The target is an autophagy-related protein from an unclassified Symploca: MHFEVRFADFLKMLSKYPDRVPVIVEKSEGSMMPDLDKPKYFVPATLTVSAFIYTIRVRLNLAEEKDLSFLIKKKVITDISNTMETIYSEYEDEDGFLYIAYS

The starting antibody Fv, with its heavy chain (HC) and light chain (LC) each numbered sequentially, is: VH: QVQLKESGPGLVAPSQSLSITCTVSGLTPTSNYANWVRQPPGKGLEWLGMILGAGSVYYNSTLKSRLSISKDNSKSQIFLKMNSLQTIDDARYYCVRAVTRAHLLGYWGQGTLVTVSA VL: QAVVTQESALTTSPGETVTLTCRSSTGAVAAGNFANWVQEKPDHLFTGLIGATSKRVPGVPARFSGSLIGDKAALTITGAQTEDEAIYFCALGIGDDLVFGGGTKLTVL

The two are predicted to dock like this:
């Protein structure tokens, strides 16, 4: 963790999007997937990981047969029925964003 | 139905350290944020700090030199350590769990009473 | 030294609407102060009611609502019930701290 967020700024972030979770989506190291045009998302807290994977598939214009996986800290997320809020609360970074890689 | 149980020493000698363990059981809440809060006898509530899902901690700014909050997710436990206790630290100490990231103070344990006495 | 101020006591009756307020010594309470409301019943039974100013904790009755009114955070109980007799604390994020008010004793007669 290179960046520390003051408590006041952390609470301001939470207050702006109380029903959404802030996520940064980036391509996994070494992945041959296309680049995303926008890395920053404020996703509904109740959205499932699987539904968010689908959202990213659409933005990448992936063919229906291509598989897309999400990784957090280089580990593939296998329980994709979890909500984004559950994943966020477990893995959020100090800057208040959840960082997810795709591959 | 989340249950929070604080376990502490009860009685602590002046200048000694306090260690309290909060054990979380029951249904897993959607947020992993947890707080420690204390209430001195006959007084209001004082926030001690909040630990985030990844283990980063926000501490009460006036007490932070004496506090350490940590957790062990594999045991569903949250820890409070406080050094250099004096009689002003007499209080009931509560483990307080977020429900969601909008609800920071949703679930409370029963608290454990800590008395500092010579 | 931020201070959060609440009414020390309020009295209401079953069926009435009552509003509790939460003021900051540092200025007007805004969404970024992330107001939380907590209920204490005997003996030391604490339950969260509201977070992020207005978001009810799941399972909290709809008669409880949170808002900003003027420069203060507010907890409104619409149609108070006898079991709502309790002490109510607010907490505000101010600077590096989460700061509790002194609590309001609500009596329902």
């Amino acid at each position: 963790m290179h960046f520390e967020v003051r408590f006041a700024d952390f609470l301001k972030m939470l207050s702006k999007y109380p029903d959404r979770v802030p996520v940064i989506v980036e391509k996994s190291e070494g992945s041959m997937m296309p680049d995303l045009d926008k890395p920053k998302y404020f996703v509904p807290a109740t959205l499932t990981v699987s539904a968010f994977i689908y959202t990213i598939r659409v933005r990448l214009n992936l063919a229906e047969e291509k598989d897309l996986s999400f990784l957090i800290k280089k580990k593939v997320i296998t329980d994709i029925s979890n909500t984004m809020e559950t994943i966020y609360s477990e893995y959020e970074d100090e800057d208040g964003f959840l960082y997810i890689a795709y591959s | 139905q989340v249950q929070l149980k604080e376990s502490g020493p009860g009685l602590v000698a002046p200048s000694q350290s306090l260690s309290i363990t909060c054990t979380v059981s029951g249904l897993t809440p959607t947020s992993n944020y947890a707080n420690w809060v204390r209430q001195p006898p006959g007084k209001g509530l004082e926030w001690l700090g909040m630990i985030l899902g990844a283990g980063s901690v926000y501490y009460n700014s006036t007490l932070k030199s004496r506090l350490s909050i940590s957790k062990d997710n594999s045991k569903s436990q949250i820890f409070l350590k406080m050094n250099s206790l004096q009689t002003i630290d007499d209080a009931r100490y509560y483990c307080v769990r977020a429900v969601t990231r909008a609800h920071l103070l949703g679930y409370w344990g029963q608290g454990t009473l800590v008395t500092v006495s010579a | 030294q931020a201070v959060v101020t609440q009414e020390s006591a309020l009295t209401t009756s079953p069926g009435e609407t009552v509003t509790l307020t939460c003021r900051s010594s540092t200025g007007a309470v805004a969404a970024g102060n992330f107001a939380n409301w907590v209920q204490e019943k005997p003996d030391h039974l604490f339950t969260g009611l509201i977070g992020a100013t207005s978001k009810r904790v799941p399972g909290v009755p709809a008669r409880f609502s949170g808002s900003l009114i003027g420069d203060k955070a507010a907890l409104t109980i619409t149609g108070a019930q006898t079991e709502d007799e309790a002490i109510y604390f607010c907490a505000l994020g101010i600077g590096d701290d989460l700061v509790f008010g002194g609590g309001t004793k609500l009596t329902v007669l």

All structures and effects on binding described here are computed predictions, not measurements.

## Round 1: HC position 104

The HC Leu104 to Arg variant is predicted to bind the target much worse than the parent sequence. The CDR-H3 leucine lies at the edge of contact with target Leu11 and Leu14, on a helix. The variant has no reliable binding pose, so its contacts are unknown, but a long, charged side chain is plausibly a poor match for this nonpolar surface. The leucine stays.

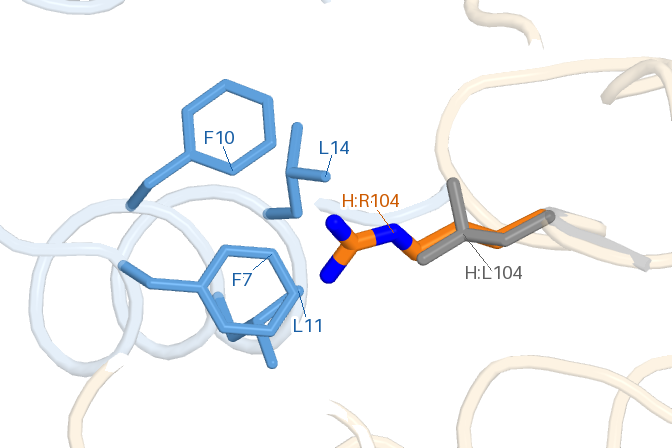
HC Leu104 to Arg is overlaid on the parent pose near target Phe7, Phe10, Leu11 and Leu14, with the old side chain gray, the new one orange and target residues blue. The close-ups each come from a single predicted structure, whose polar contacts are dashed; only those that persist from model to model count as bonds in the text.

## Round 2: HC position 33

HC Tyr33 is changed to Ile, and predicted binding is essentially unchanged. The CDR-H1 tyrosine rests against target Phe10 and Glu92 and hydrogen bonds to the latter, whereas isoleucine only grazes them. HC Met50 also loses contact with target Phe10, and LC Gly95 loses a backbone hydrogen bond to target Ala8. Why these losses cost so little is unclear. The substitution is not kept.

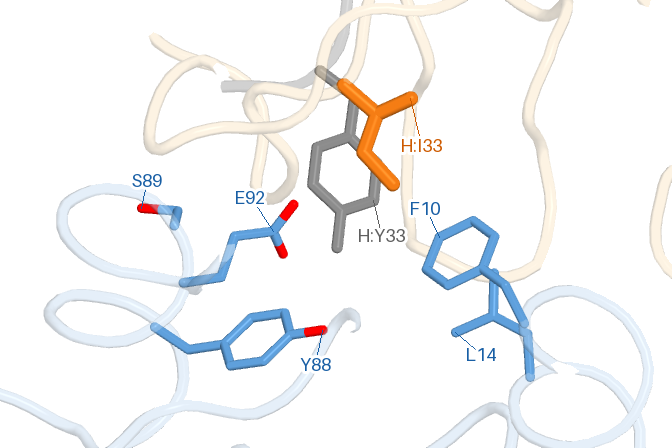
HC Tyr33 to Ile is shown with target Phe10, Leu14, Tyr88, Ser89 and Glu92.

## Round 3: HC position 102

HC Ala102 to Glu is expected to make little difference to binding. In CDR-H3, alanine just reaches target Pro18, a loop residue, and the longer glutamate lies against it. The new carboxylate gains no salt bridge, so the added contact may be too modest to matter. The parent sequence is retained.

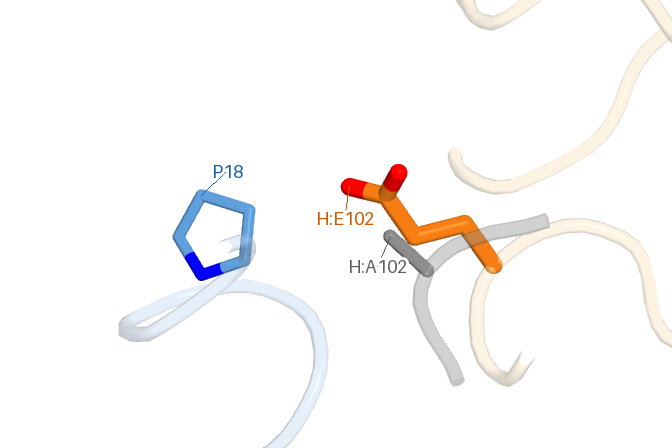
HC Ala102 to Glu is shown with target Pro18.

## Round 4: HC positions 53 and 58, LC position 34

The predicted outcome of HC Gly53 to Val, HC Tyr58 to Glu and LC Phe34 to Ser together is a large loss of binding, with no dependable pose. In the parent, HC Gly53 of CDR-H2 skims target Ser89 and Glu90, while LC Phe34 of CDR-L1 covers target Leu11, Leu14 and Ser15. HC Tyr58, also in CDR-H2, hydrogen bonds to the backbone of target Val5 and packs against Val5, Arg6, Phe7 and Phe10. Exchanging that ring for a charge could be costly, but the three effects cannot be separated. All are discarded.

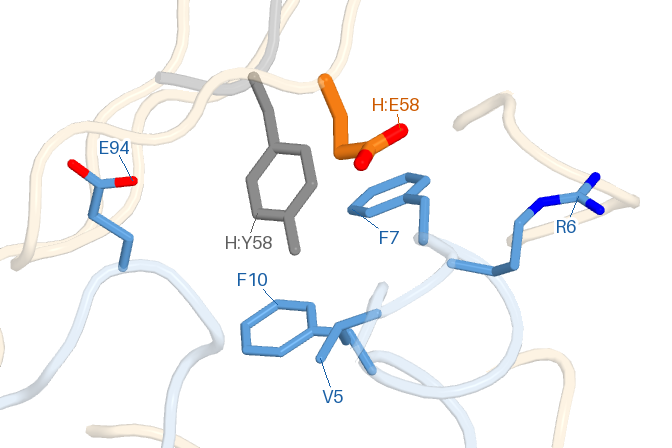
HC Tyr58 to Glu is shown with target Val5, Arg6, Phe7, Phe10 and Glu94.

## Round 5: LC position 34

For binding to the target, LC Phe34 to Ala is predicted to be beneficial. Of the ring's contacts with target Leu11, Leu14 and Ser15, alanine keeps only Leu11, but other residues close in. HC Ala102 now packs against target Pro18, HC Leu104 meets target Leu14, and the LC Ala31 backbone hydrogen bonds to target Ser15. This suggests that the bulky ring was holding neighboring loops away from the helix. The variant becomes the parent sequence.

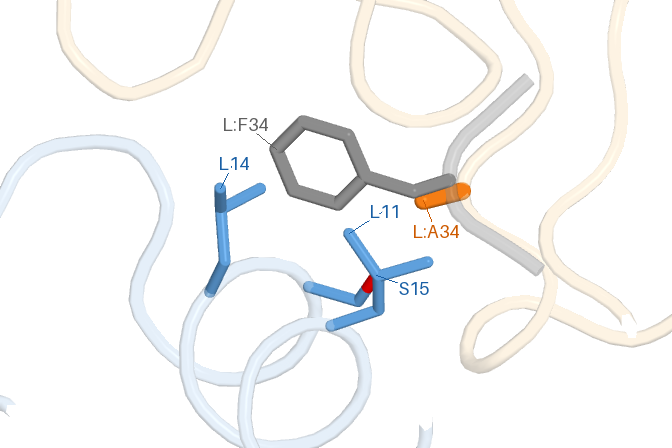
LC Phe34 to Ala is shown with target Leu11, Leu14 and Ser15.

## Round 6: LC position 52

Relative to the parent sequence, LC Ala52 to Pro is predicted to favor binding. The CDR-L2 alanine makes only glancing contact with target Leu14 and Pro18. Proline sits against target Ser15 and Pro18, where the helix gives way to a loop, and HC Ala54 gains contact with target Glu94. The compact ring probably fills this space better and may also stiffen CDR-L2. It is carried forward.

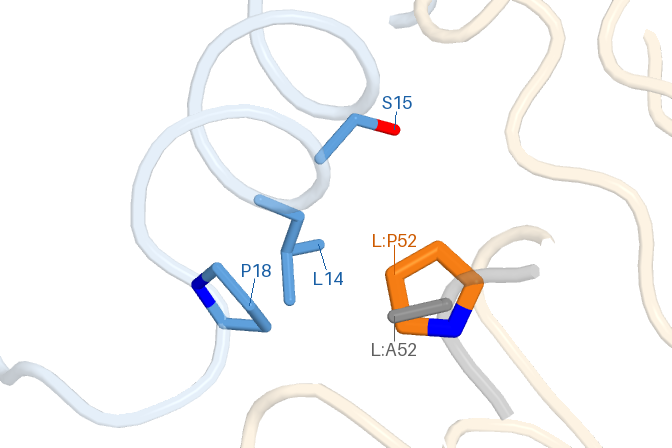
LC Ala52 to Pro is shown with target Leu14, Ser15 and Pro18.

## Round 7: HC position 33

The HC Tyr33 to Arg variant is modelled as binding the target worse. In this parent, the tyrosine contacts target Phe10 and Glu92 and hydrogen bonds to target Tyr88. Arginine preserves these interactions and adds a salt bridge to Glu92, while HC Ser56 gains contact with target Glu94. The contacts do not explain the decline, which shows that a new charge pair need not bring a net gain. Tyrosine remains.

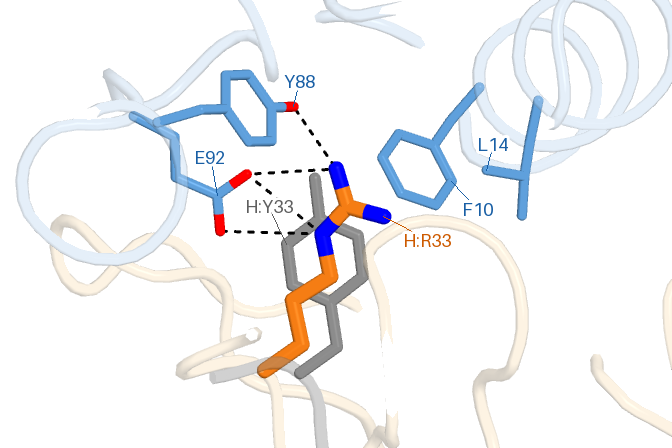
HC Tyr33 to Arg is shown with target Phe10, Leu14, Tyr88 and Glu92.

## Round 8: HC position 29

HC Pro29 is replaced by Val, with no appreciable change in computed binding. Neither residue makes a consistent contact with the target from this CDR-H1 position, which may explain the tolerance, although the adjacent HC Thr30 loses contact with target Glu85. The parent sequence is unchanged.

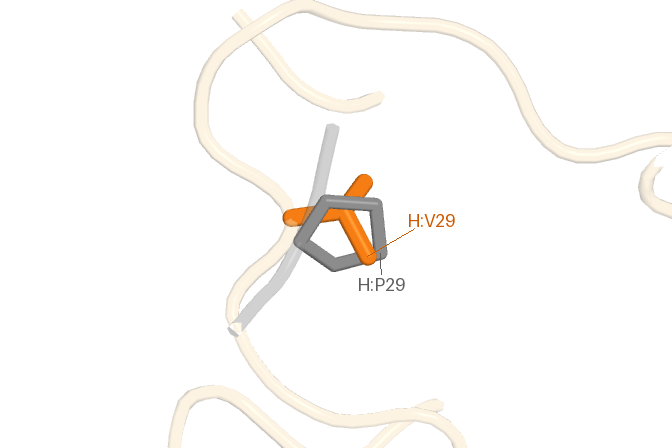
HC Pro29 to Val is shown, with no target residue near enough to be drawn.

## Round 9: HC position 102

HC Ala102 to Leu is expected to impair binding. Leucine keeps the contact with target Pro18 and extends to target Leu14, and HC Arg101 gains contact with target Val21. CDR-H1 interactions also shift. HC Thr30 trades contact with target Glu85 for a backbone hydrogen bond to target Ser89, HC Asn32 loses its hydrogen bond to the Ser89 backbone, and HC Tyr33 switches its hydrogen bond from target Tyr88 to Glu92. The added bulk may disturb how the heavy chain seats. Alanine is retained.

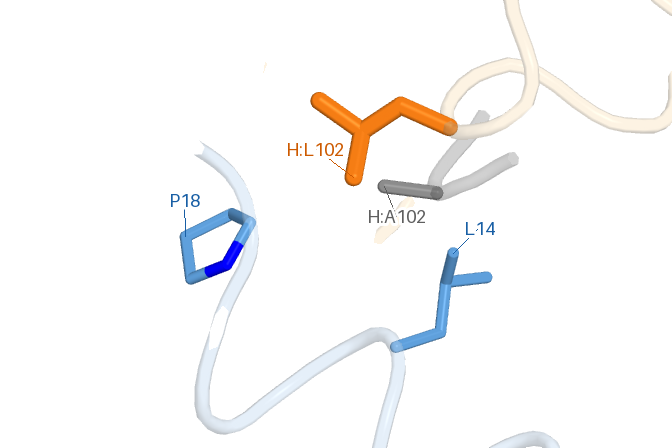
HC Ala102 to Leu is shown with target Leu14 and Pro18.

## Round 10: HC position 102

The computed outcome of HC Ala102 to Val is a loss of binding. Valine likewise reaches target Leu14 as well as Pro18. HC Tyr33 gains a hydrogen bond to target Glu92 and LC Pro52 gains contact with target Leu14, while HC Ala54 loses target Glu94. Since glutamate was tolerated in an earlier parent, size alone is an incomplete explanation; branched nonpolar groups pressing toward Leu14 may fit poorly. Valine is not adopted.

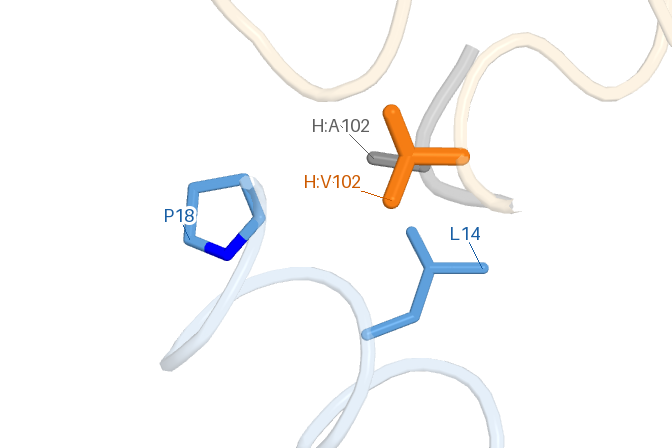
HC Ala102 to Val is shown with target Leu14 and Pro18.

## Round 11: HC position 53, LC positions 52 and 55

For predicted binding, the combination of HC Gly53 to Tyr, LC Pro52 to Ala and LC Lys55 to Asn is detrimental. The tyrosine lies against target Glu90 and Glu92 but lacks the glycine's backbone hydrogen bond to Glu92. In CDR-L2, alanine gives up the proline's close fit with target Ser15 and Pro18, and asparagine keeps the lysine's Pro18 contact without its salt bridge to target Asp19. Reversing round 6 probably contributes, though the individual shares are unknown. None is kept.

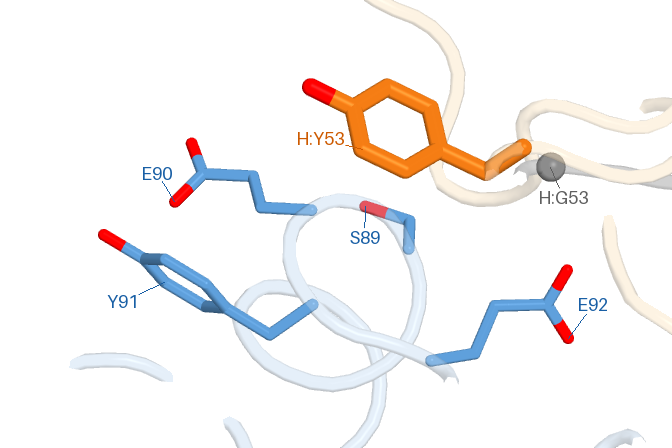
HC Gly53 to Tyr is shown with target Ser89, Glu90, Tyr91 and Glu92.

## Round 12: LC position 52

Compared with the parent sequence, LC Pro52 to Thr is predicted to weaken binding. Threonine only brushes target Leu14, Ser15 and Pro18, losing the firm contact that proline makes with the last two. Both alanine and threonine fall short here, which points to the shape or rigidity of the ring. Proline stays.

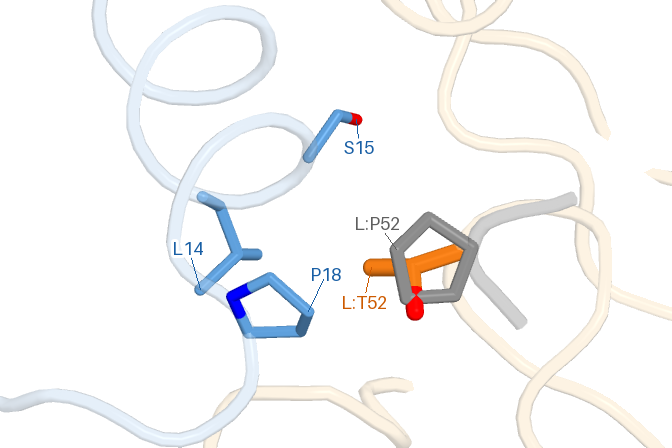
LC Pro52 to Thr is shown with target Leu14, Ser15 and Pro18.

## Round 13: HC positions 29 and 30, LC position 55

The variant carrying HC Pro29 to Val, HC Thr30 to Arg and LC Lys55 to Asn is predicted to bind the target better. In CDR-H1, arginine keeps the threonine's contact with the helical target residue Glu85 and adds a salt bridge to it. The valine, neutral alone in round 8, still has no stable contact. The asparagine retains target Pro18 but gives up the salt bridge to target Asp19. The new charge pair is a plausible contributor, but no variant isolates it. All three substitutions enter the parent sequence.

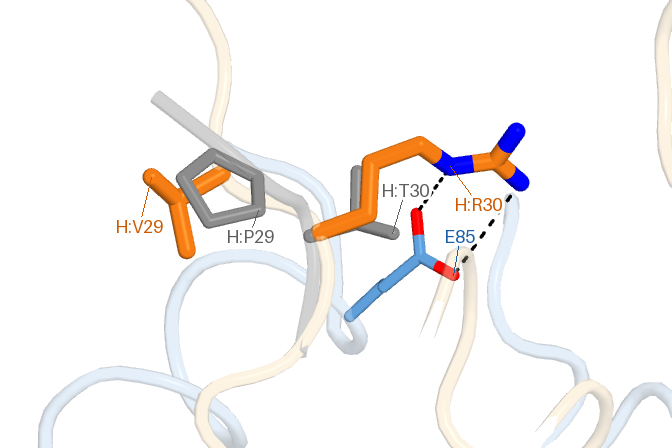
HC Thr30 to Arg and HC Pro29 to Val are shown with target Glu85.

## Round 14: LC position 97

LC Asp97 is changed to Asn, and predicted binding declines. Both side chains in this CDR-L3 position have only marginal contact with target Phe7, so direct contacts do not account for the result. The negative charge might support the loop's shape or act at longer range. Aspartate is retained.

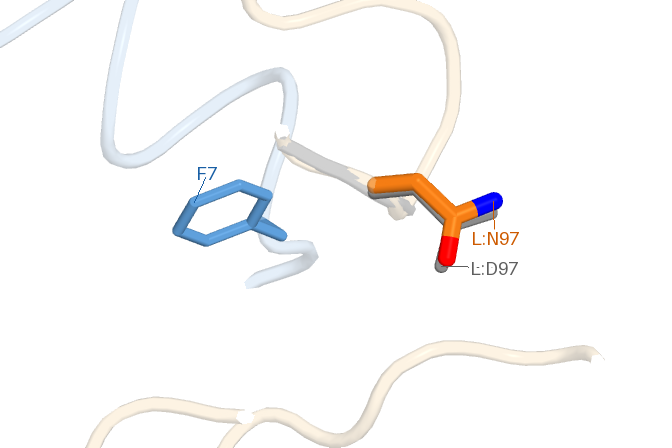
LC Asp97 to Asn is shown with target Phe7.

## Round 15: HC position 103, LC positions 96 and 97

Together, HC His103 to Asn, LC Asp96 to Arg and LC Asp97 to Asn are expected to impair binding. Neither residue at HC 103 in CDR-H3 engages the target consistently. The charge reversal at LC 96 removes a salt bridge to target Arg6, leaving only slight contact with target Phe7, as at LC 97.

Elsewhere, HC Arg101 gains contact with target Val21 and a backbone hydrogen bond to target Glu85, and HC Asn32 rearranges its bond to target Ser89. Hydrogen bonds from HC Tyr33 to target Tyr88 and from HC Gly53 to target Glu92 disappear. Because LC Asp97 to Asn is unfavorable alone, the decline cannot be assigned to the broken salt bridge. The set is discarded.

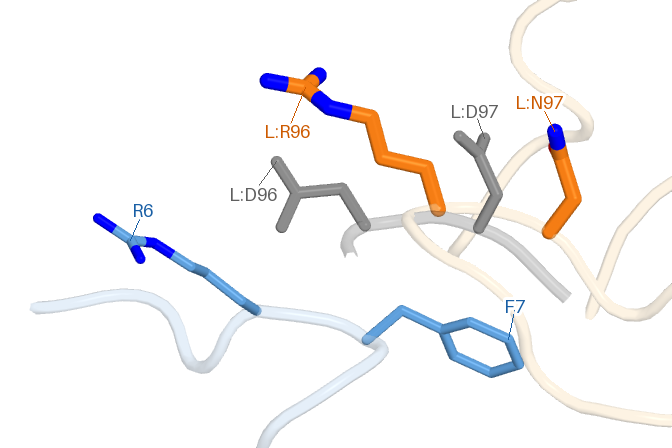
LC Asp96 to Arg and LC Asp97 to Asn are shown with target Arg6 and Phe7.

## Round 16: HC positions 30, 33 and 53

The modelled outcome of HC Arg30 to Thr, HC Tyr33 to Arg and HC Gly53 to Tyr is a large loss of binding. Threonine forfeits the salt bridge to target Glu85 and only grazes Glu85 and Ser89. HC Arg33 keeps the target Phe10 contact and Tyr88 hydrogen bond, but replaces the tyrosine's packing and hydrogen bond at target Glu92 with a salt bridge. HC Tyr53 meets target Glu90 and lacks the backbone bond to Glu92. Disturbing several interactions along this acidic stretch may compound the cost. The parent sequence stands.

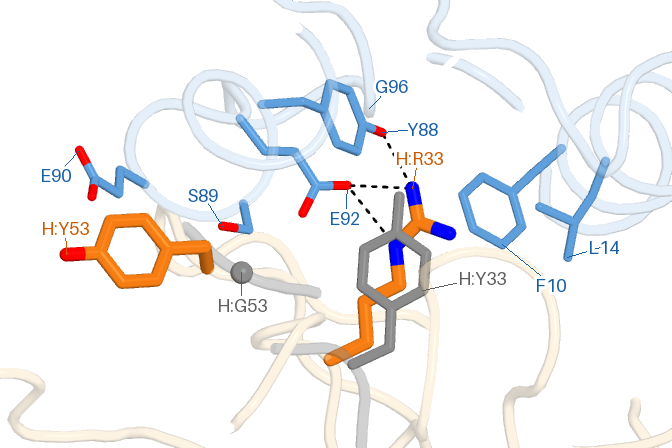
HC Tyr33 to Arg and HC Gly53 to Tyr are shown with target Phe10, Leu14, Tyr88, Ser89, Glu90, Glu92 and Gly96.

## Round 17: HC position 33

For binding to the target, HC Tyr33 to Arg alone is predicted to be roughly neutral. Arginine again holds target Phe10 and Tyr88 and forms a salt bridge to target Glu92. This may offset the loss of the tyrosine's interactions with Glu92 and of the HC Gly53 backbone bond to it. The contrast with round 7 suggests that the effect depends on the surrounding sequence, and the large loss in round 16 evidently requires at least one of the other substitutions. Tyrosine is kept.

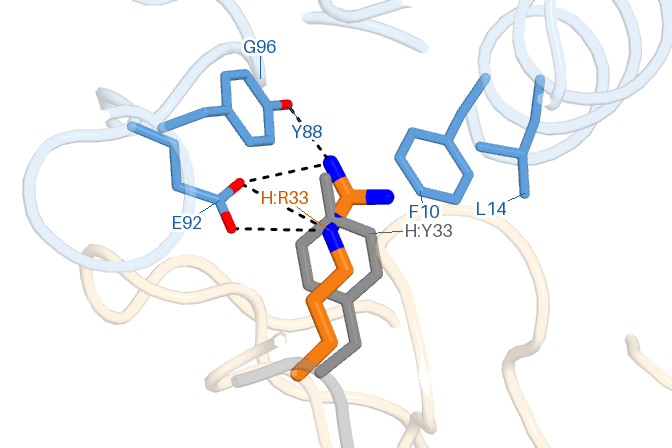
HC Tyr33 to Arg is shown with target Phe10, Leu14, Tyr88, Glu92 and Gly96.

## The resulting design and the target's preferences

The best design is the round 13 variant: VH: QVQLKESGPGLVAPSQSLSITCTVSGLTVRSNYANWVRQPPGKGLEWLGMILGAGSVYYNSTLKSRLSISKDNSKSQIFLKMNSLQTIDDARYYCVRAVTRAHLLGYWGQGTLVTVSA VL: QAVVTQESALTTSPGETVTLTCRSSTGAVAAGNAANWVQEKPDHLFTGLIGPTSNRVPGVPARFSGSLIGDKAALTITGAQTEDEAIYFCALGIGDDLVFGGGTKLTVL

It carries HC Pro29 to Val, HC Thr30 to Arg, LC Phe34 to Ala, LC Ala52 to Pro and LC Lys55 to Asn. It is predicted to bind far better than the starting antibody, and its interface is modelled with confidence.

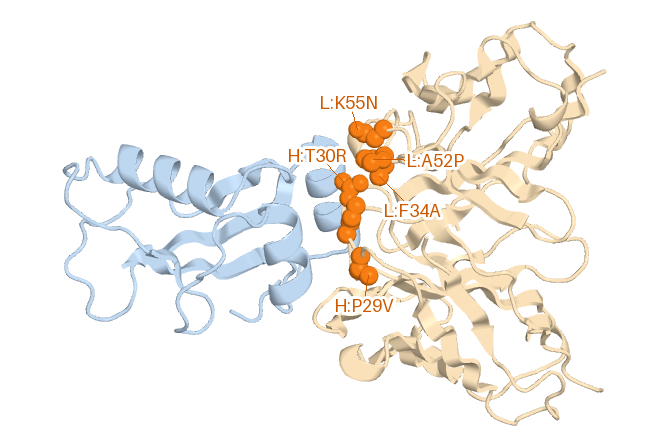
The final complex is shown with the target pale blue, the binder pale orange and side chains that differ from the start as orange spheres.

The predictions favor close nonpolar coverage of the target helix bearing Phe7, Phe10, Leu11 and Leu14. HC Trp47 and LC Leu98 meet Phe7, HC Tyr33, Met50 and Leu52 surround Phe10, and HC Tyr58 spans both. Target Leu11 is best served by a small alanine at LC 34, and target Leu14 by a leucine at HC 104. Around target Ser15 and Pro18, compact residues are preferred: proline at LC 52 and alanine at HC 102.

Polar interactions border this core in the best model. HC Arg30 pairs with target Glu85 and LC Asp96 with target Arg6. HC Arg101 hydrogen bonds to the backbone of target Tyr17 and Arg20, HC Tyr33 to target Tyr88 and Glu92, and the HC Gly53 backbone to target Glu92. Of these positions, only HC 33 was varied alone, and neither isoleucine nor arginine improves on tyrosine.

The predictions argue against arginine at HC 104, leucine or valine at HC 102, phenylalanine at LC 34, alanine or threonine at LC 52, and asparagine at LC 97. Replacing HC Gly53 or HC Tyr58 is also suspect, though tested only in combinations. Overall, they favor side chains that let neighboring loops settle against the target, since extra bulk or an extra salt bridge does not by itself ensure a gain.